The target is an unannotated protein from Actinomycetes, or possibly one domain of it.

Target sequence: MRDAYFAETEMVSAERAVGRISADLIAPYPPGVAVVAPGEVLTQLIVQGLATTKAAGVRIAYATDPTLASYRVVKS

Starting antibody Fv: VH: QVQLVQSGSEVKKPGASVTVSCKASGYNFLEYGMHWVRQAPGQGLEWIGWIQIYLNFANYGQKFEDRVSMTRETSISTAYMELRSLRSDDTAVYYCLTQYYGGGRLSDYWGQGTLVTVSS VL: DIQMTQSPSTLSASVGDRVTITCRASQTIDDYLAWYQQKPGKAPNILIYKASTLQNGVPARFSGGGSGTEFTLTISGLQPDDFATYYCQQYDGSRSTFGQGTKVEIK

The two are predicted to dock like this:
């Protein structure tokens, strides 16, 4: 995002998040290494990989909604 | 149909390493993780670890953390578990398994198992 | 690691009996608990996940209960096919652990 002011964000469901730009840092914890940085596109494989990670019981760090029922994305 | 086919049985000496392979078919290998579980003869189940295939990170059981590596080769839909510094109590059947989530429902698929025998 | 303690280790029962297997976690695991059945010479198969959700194709006589640290697997009206070993598994967090197993034997 190149906007000179702070971009507006919204929370969307996992289904609606695919193709959107993440406003959050998202990391499985452990290891705590980000798989999504702010400004990155949430691809189908990323959203699916995070869903299977959560379903396996792994905690999610830094996300606004750590349950990943929703994703914070940049408003288009 | 989802199928996990593991490499054949192995006989190893203490101190050696073993790698067990698990070839997946019938689903999108990149979308799901792979667990590894073992069972010593006459004993219970023991969780070794898990790898997320696409995101390429792994978590290991505390007992195995210093001796195990889980990897994959996505071009041939194959996961690998390497166990190093083998001891006689590592003799077990080693299973790969994947847990498929579709429509809020879990599906559980196991490989056929690989016997690893460590004898001195 | 979170330790899972099953009781009893062995259970003798007759066809038609109601049996209950207990699994206790060393700390709360909320409802991140699965139950597996294993028959000799075969890989295990999942019966229940999220403490009480029955896997598709699993007979209704199986039920799971509990949350936090105390969990039960109940078989109402034991059938010949149910004589097997049962394991609980916690999957809360990055490291999973199994209970030691409960062997259900014919009386």
């Amino acid at each position: 995002m190149r906007d000179a002011y702070f971009a507006e964000t919204e929370m969307v469901s996992a289904e609606r998040a695919v193709g959107r730009i993440s406003a959050d840092l998202i990391a499985p914890y452990p290891p705590g290494v980000a798989v999504v940085a702010p400004g990155e596109v949430l691809t189908q494989l990323i959203v699916q990989g995070l869903a299977t990670t959560k379903a396996a019981g792994v905690r999610i760090a830094y996300a606004t909604d750590p349950t990943l029922a929703s994703y914070r994305v940049v408003k288009s | 149909q989802v199928q996990l086919v593991q490499s054949g049985s192995e006989v190893k000496k203490p101190g050696a390493s073993v790698t067990v392979s698990c070839k997946a078919s019938g689903y999108n290998f990149l979308e799901y993780g792979m667990h590894w579980v073992r069972q010593a003869p006459g004993q219970g189940l023991e969780w070794i670890g898990w790898i997320q295939i696409y995101l390429n990170f792994a978590n290991y059981g505390q007992k195995f953390e210093d001796r195990v590596s889980m990897t994959r080769e996505t071009s041939i839909s194959t996961a690998y578990m390497e166990l190093r510094s083998l001891r006689s109590d590592d003799t077990a059947v080693y299973y790969c398994l994947t847990q498929y989530y579709g429509g809020g429902r879990l599906s559980d698929y196991w490989g056929q198992g690989t016997l690893v025998t460590v004898s001195s | 690691d979170i330790q899972m303690t099953q009781s009893p280790s062995t259970l003798s029962a007759s066809v038609g009996d109601r049996v209950t297997i207990t699994c206790r976690a060393s700390q709360t695991i909320d409802d991140y608990l699965a139950w597996y059945q294993q028959k000799p010479g075969k890989a295990p198969n999942i019966l229940i996940y999220k403490a009480s959700t029955l896997q598709n194709g699993v007979p209704a006589r199986f039920s799971g209960g509990g949350s936090g640290t105390e969990f039960t697997l109940t078989i109402s009206g034991l059938q010949p096919d149910d004589f097997a070993t049962y394991y609980c598994q916690q999957y809360d967090g990055s490291r999973s652990t199994f209970g030691q197993g409960t062997k259900v034997e014919i009386k």

All structures and binding outcomes here are predicted from modelled complexes, not measured.

The first mutant is L:D92K in CDR-L3 (H: and L: mark the binder's heavy and light chains, target residues have no prefix, and each chain is numbered sequentially). The aspartate only grazes G57. Under this substitution, interaction with the target is predicted to be strongly disfavoured. The mutant cannot be placed reliably, and so faint a contact does not explain the loss, though the charge reversal may.

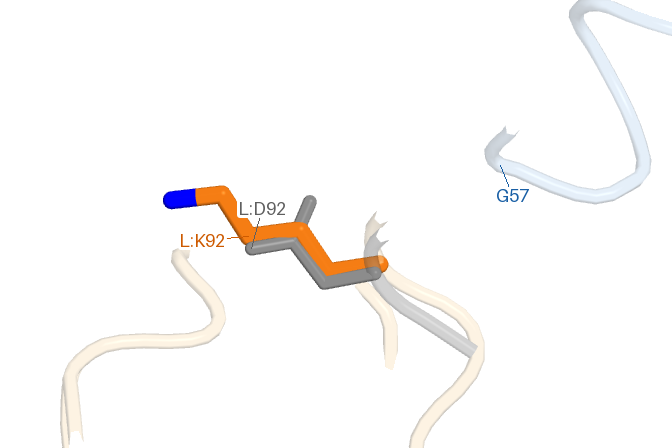
L:D92K near G57, overlaid on the parent's pose, with the old side chain gray, the new one orange and target residues blue. Each close-up shows one of several predicted models, with close polar atoms joined by dashes; only those that persist from model to model count as bonds in the text.

L:G93D changes the neighbouring glycine, whose backbone hydrogen-bonds to the backbone of G57. For this mutant, predicted binding deteriorates sharply. No dependable pose emerges. Such a close approach of two backbones may leave no room for a side chain.

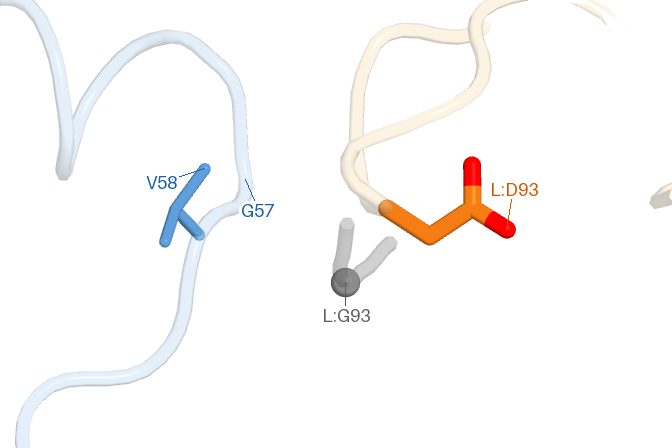
L:G93D with target residues G57 and V58.

H:E31T replaces a CDR-H1 glutamate that rests against the helical residue Q48. The result is likely a far poorer binder than the parent sequence. Its placement is uncertain, but a short, branched threonine plausibly cannot cover Q48 as glutamate does.

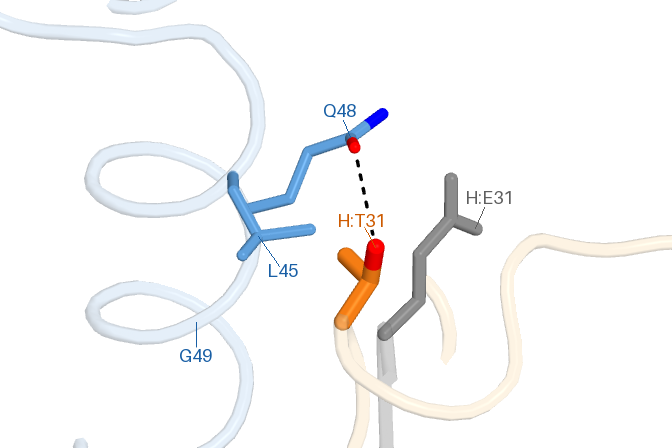
H:E31T with target residues L45, Q48 and G49.

H:E31L puts leucine at the same position against Q48. Here, modelled binding gets worse. Again there is no trustworthy pose. The loss is smaller than with threonine, which suggests that leucine supplies some of glutamate's reach while missing its charged tip.

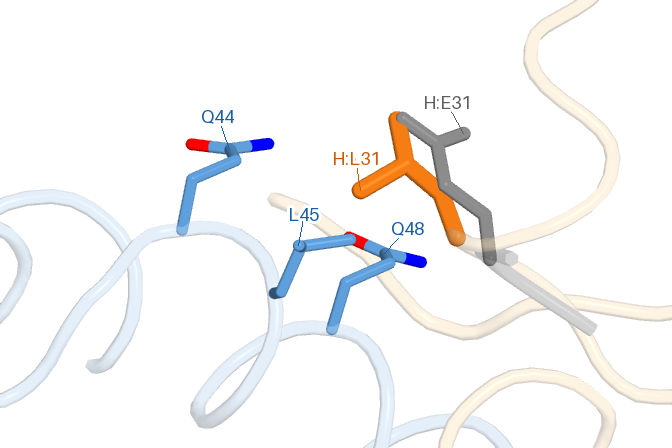
H:E31L with target residues Q44, L45 and Q48.

L:G93S gives a small, neutral side chain to the glycine bonded to G57. With it, the interaction is expected to be heavily disfavoured. The complex has no well-defined arrangement. Since serine and aspartate both do badly, the position probably needs glycine's size or backbone freedom.

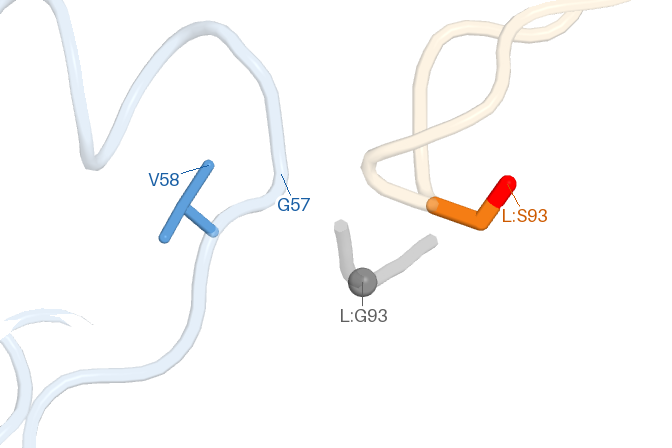
L:G93S with target residues G57 and V58.

H:F57V shrinks a CDR-H2 ring that lies against P28, P31 and T53. Computed binding deteriorates greatly. The new contacts cannot be assigned with confidence. Aromatic rings stack well on prolines, and valine is probably too short to span this pair.

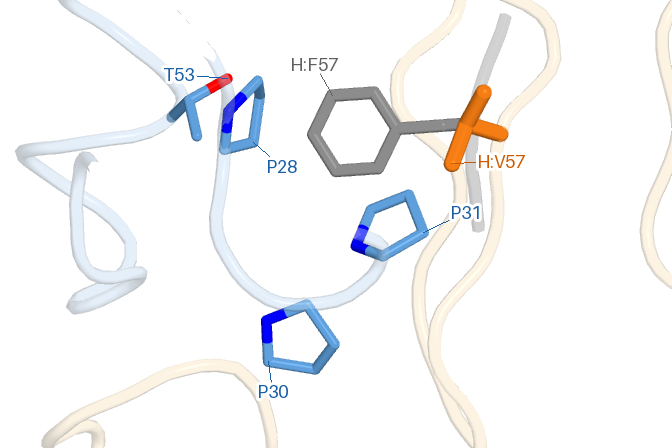
H:F57V overlaid on the parent's pose, with P28, P30, P31 and T53.

H:W50L replaces the CDR-H2 tryptophan that covers T53, A56 and V58. This is predicted to be a much poorer binder than the parent sequence. No convincing pose is found. Leucine keeps the hydrophobic character but presumably lacks the breadth to bridge the helix end and the following loop.

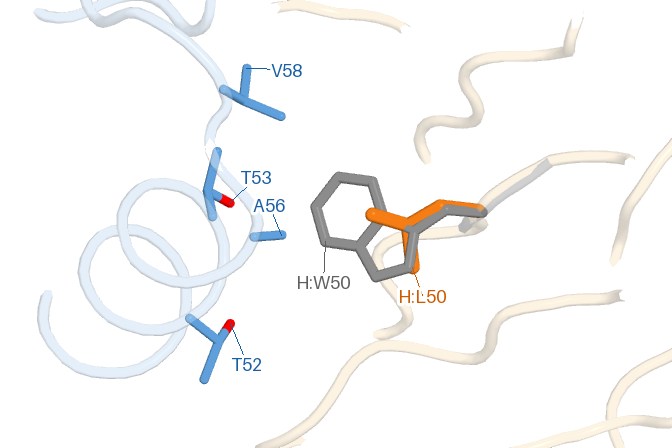
H:W50L overlaid on the parent's pose, with T52, T53, A56 and V58.

H:L55F enlarges a CDR-H2 leucine seated against V35, G49 and L50. With this substitution, predicted binding gets much better, and the mutant becomes the parent sequence. The ring keeps those partners and adds I46, while H:Q52 stops packing against G49 and H:F57 leaves T53. Having no side chain, G49 likely leaves a hollow in the helix face that phenylalanine fills more completely than leucine.

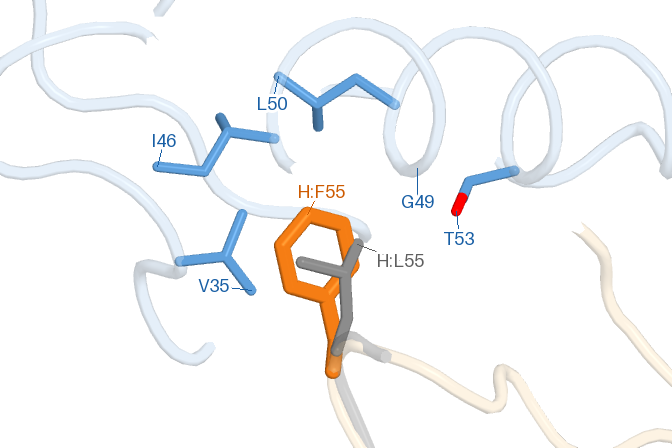
H:L55F with target residues V35, I46, G49, L50 and T53.

L:D92K is now made in this new parent sequence, where the aspartate forms a salt bridge with R59. The modelled interaction is disfavoured. Lysine loses the bridge and merely brushes G57, probably because a positive side chain is a poor neighbour for arginine.

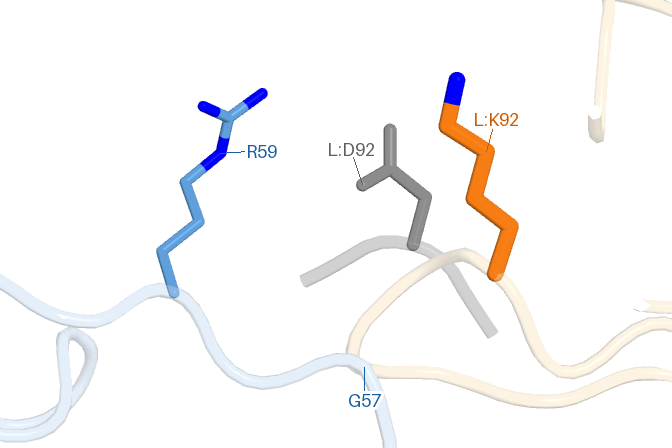
L:D92K with target residues G57 and R59.

H:Y100R changes a CDR-H3 tyrosine that has no lasting contact with the target. For this mutant, binding is predicted to improve, and the substitution joins H:L55F in the parent sequence. Arginine makes no stable contact either, so the contacts do not explain the gain. An effect on loop shape or overall charge is possible.

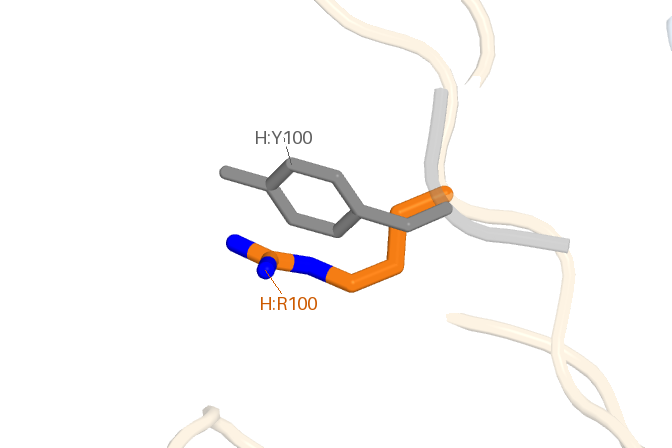
H:Y100R, with no target residue close enough to be drawn.

H:F57M puts a flexible chain in place of the ring lying on P28 and P31. It is likely a poorer binder than the parent sequence. Methionine keeps P31 and reaches V33 and V35, but gives up P28. Together with the valine result, this suggests that a flat ring across the prolines is worth more than other hydrophobic contacts nearby.

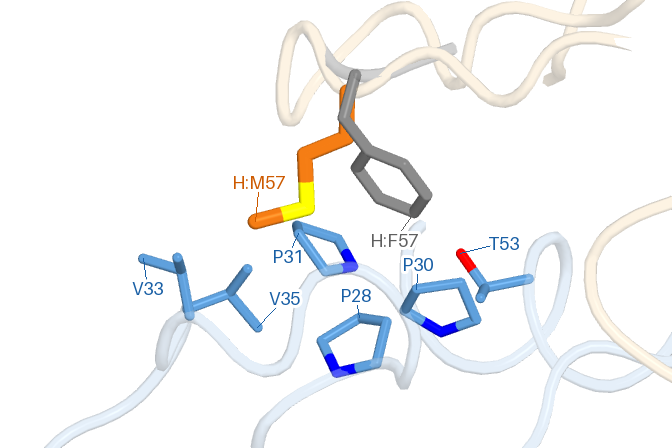
H:F57M with target residues P28, P30, P31, V33, V35 and T53.

H:F55M replaces the phenylalanine nestled among V35, I46, G49 and L50. In this case, computed binding gets much worse. The mutant has no reliable docked position. Both methionine and leucine trail phenylalanine, so the site appears to want rigid aromatic bulk as well as hydrophobicity.

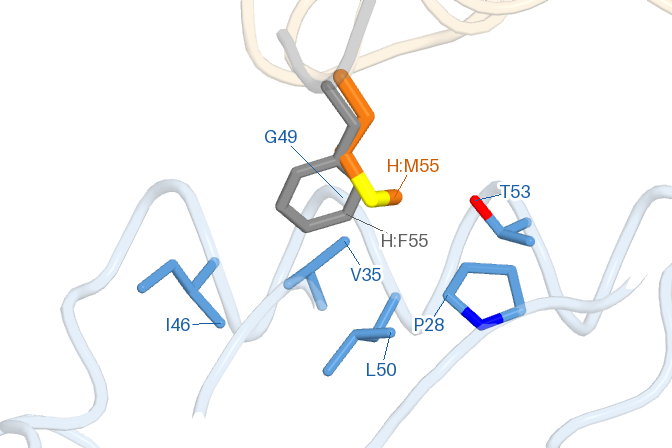
H:F55M with target residues including V35, I46, G49 and L50.

L:S94I changes a CDR-L3 serine that sits against P30. Under this substitution, the interaction is predicted to be strongly disfavoured. Isoleucine still touches P30, so the contacts offer no explanation. Its branched bulk may disturb the loop beside the L:G93 hydrogen bond.

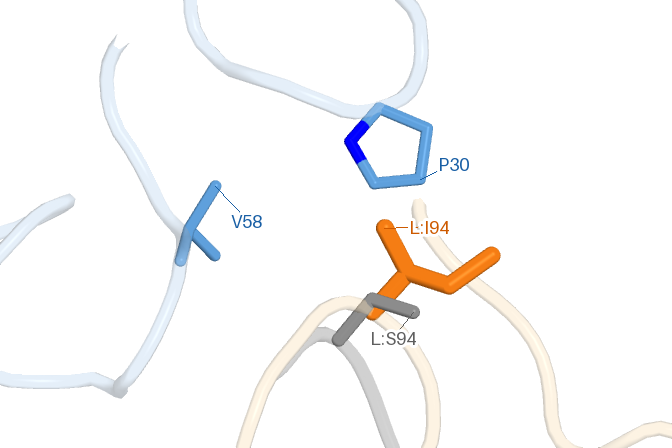
L:S94I with target residues P30 and V58.

H:G33A adds a methyl group to a CDR-H1 glycine that just reaches T52. Expected binding deteriorates sharply. Alanine makes the same marginal contact, leaving the cause unclear. The methyl may crowd neighbouring binder residues or restrict the loop's backbone.

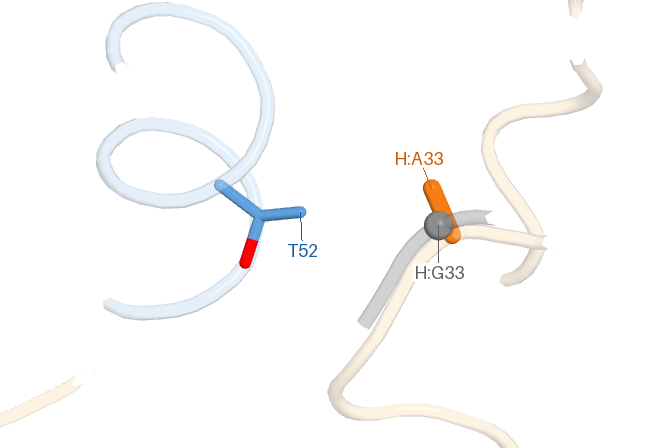
H:G33A with target residue T52.

H:Y54W enlarges a CDR-H2 tyrosine that leans on L45 and I46. The mutant is likely a far weaker binder than the parent sequence. Tryptophan holds L45 but loses I46, perhaps because the wider ring cannot settle against both.

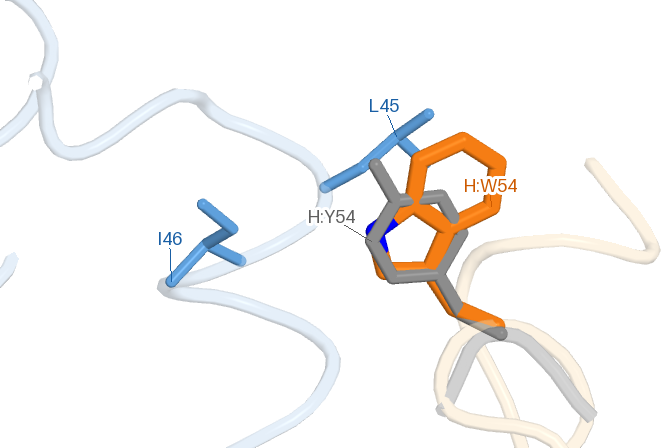
H:Y54W with target residues L45 and I46.

H:Y54I instead sets a smaller, aliphatic residue where tyrosine meets L45 and I46. With isoleucine, predicted binding gets worse. Once more only L45 is retained. Losing I46 with both a larger and a smaller residue suggests that tyrosine's shape is what fits.

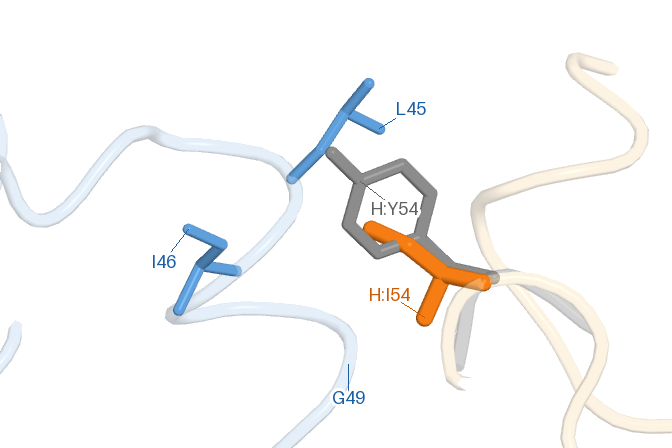
H:Y54I with target residues L45, I46 and G49.

H:N59D puts a negative charge on a CDR-H2 position that lightly touches P30 and V58. The modelled interaction is favoured, and the substitution is carried into the parent sequence. Aspartate only skims P30, and H:W50 no longer rests on T53, so no added contact accounts for the gain. Longer-range electrostatics could contribute.

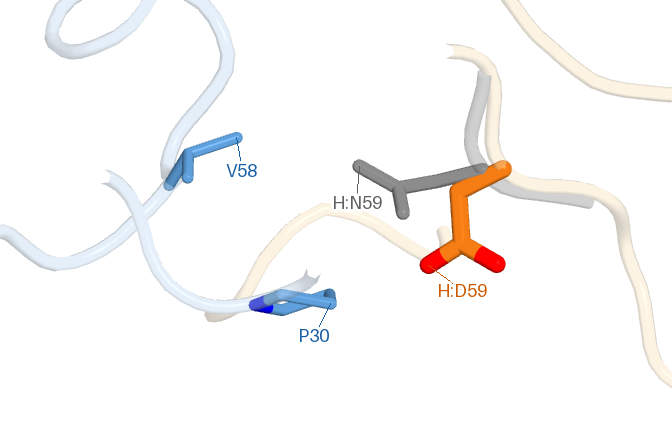
H:N59D with target residues P30 and V58.

L:D92K is tested in this updated parent sequence, with the aspartate still paired to R59. Predicted binding deteriorates greatly. The salt bridge disappears, leaving lysine a glancing contact with G57. Lysine loses in every background tried, consistent with a preference for negative charge here, although without a neutral replacement lost attraction cannot be separated from added repulsion.

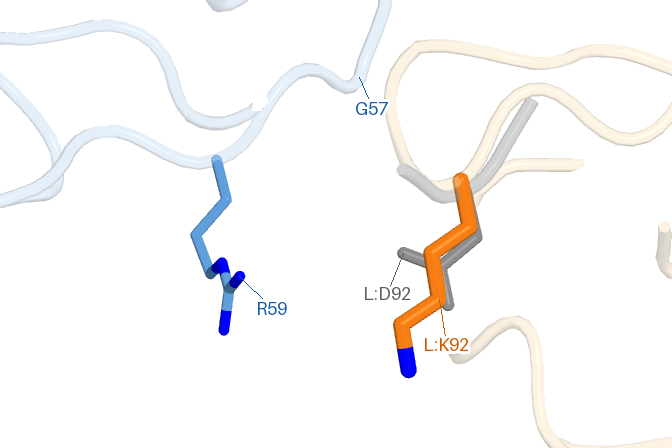
L:D92K with target residues G57 and R59.

The best design is H:L55F + H:Y100R + H:N59D, which is predicted to bind far better than the starting antibody and has a confidently modelled interface.

Final sequence: VH: QVQLVQSGSEVKKPGASVTVSCKASGYNFLEYGMHWVRQAPGQGLEWIGWIQIYFNFADYGQKFEDRVSMTRETSISTAYMELRSLRSDDTAVYYCLTQRYGGGRLSDYWGQGTLVTVSS VL: DIQMTQSPSTLSASVGDRVTITCRASQTIDDYLAWYQQKPGKAPNILIYKASTLQNGVPARFSGGGSGTEFTLTISGLQPDDFATYYCQQYDGSRSTFGQGTKVEIK

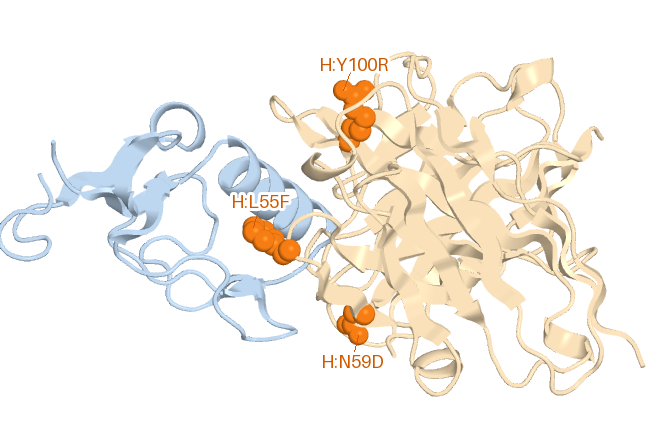
The final complex, with the target pale blue, the binder pale orange and the side chains that differ from the start as orange spheres.

The predictions favour a binder that lays CDR-H2 aromatic rings over the target's helix and adjoining loops. They call for phenylalanine at H:55 against V35, I46, G49 and L50, tyrosine at H:54 on L45 and I46, phenylalanine at H:57 across P28 and P31, and tryptophan at H:50 over A56 and V58. Aliphatic residues fare worse at each of these positions, as does a larger ring at H:54.

Around that core, the models favour H:E31 against Q48 and an acidic L:D92, which shares R59 with L:D30. H:Q52 hydrogen-bonds to T53 and the G49 backbone, while H:L30, H:Y32, H:Y101 and L:Y32 add packing, though none of these is tested by substitution. H:R100 and H:D59 are worth keeping for their predicted gains, despite little or no direct contact. The changes to avoid are lysine facing R59, threonine or leucine at H:31, branched bulk at L:S94, and side chains at H:G33 or at L:G93, whose backbone pairs with G57.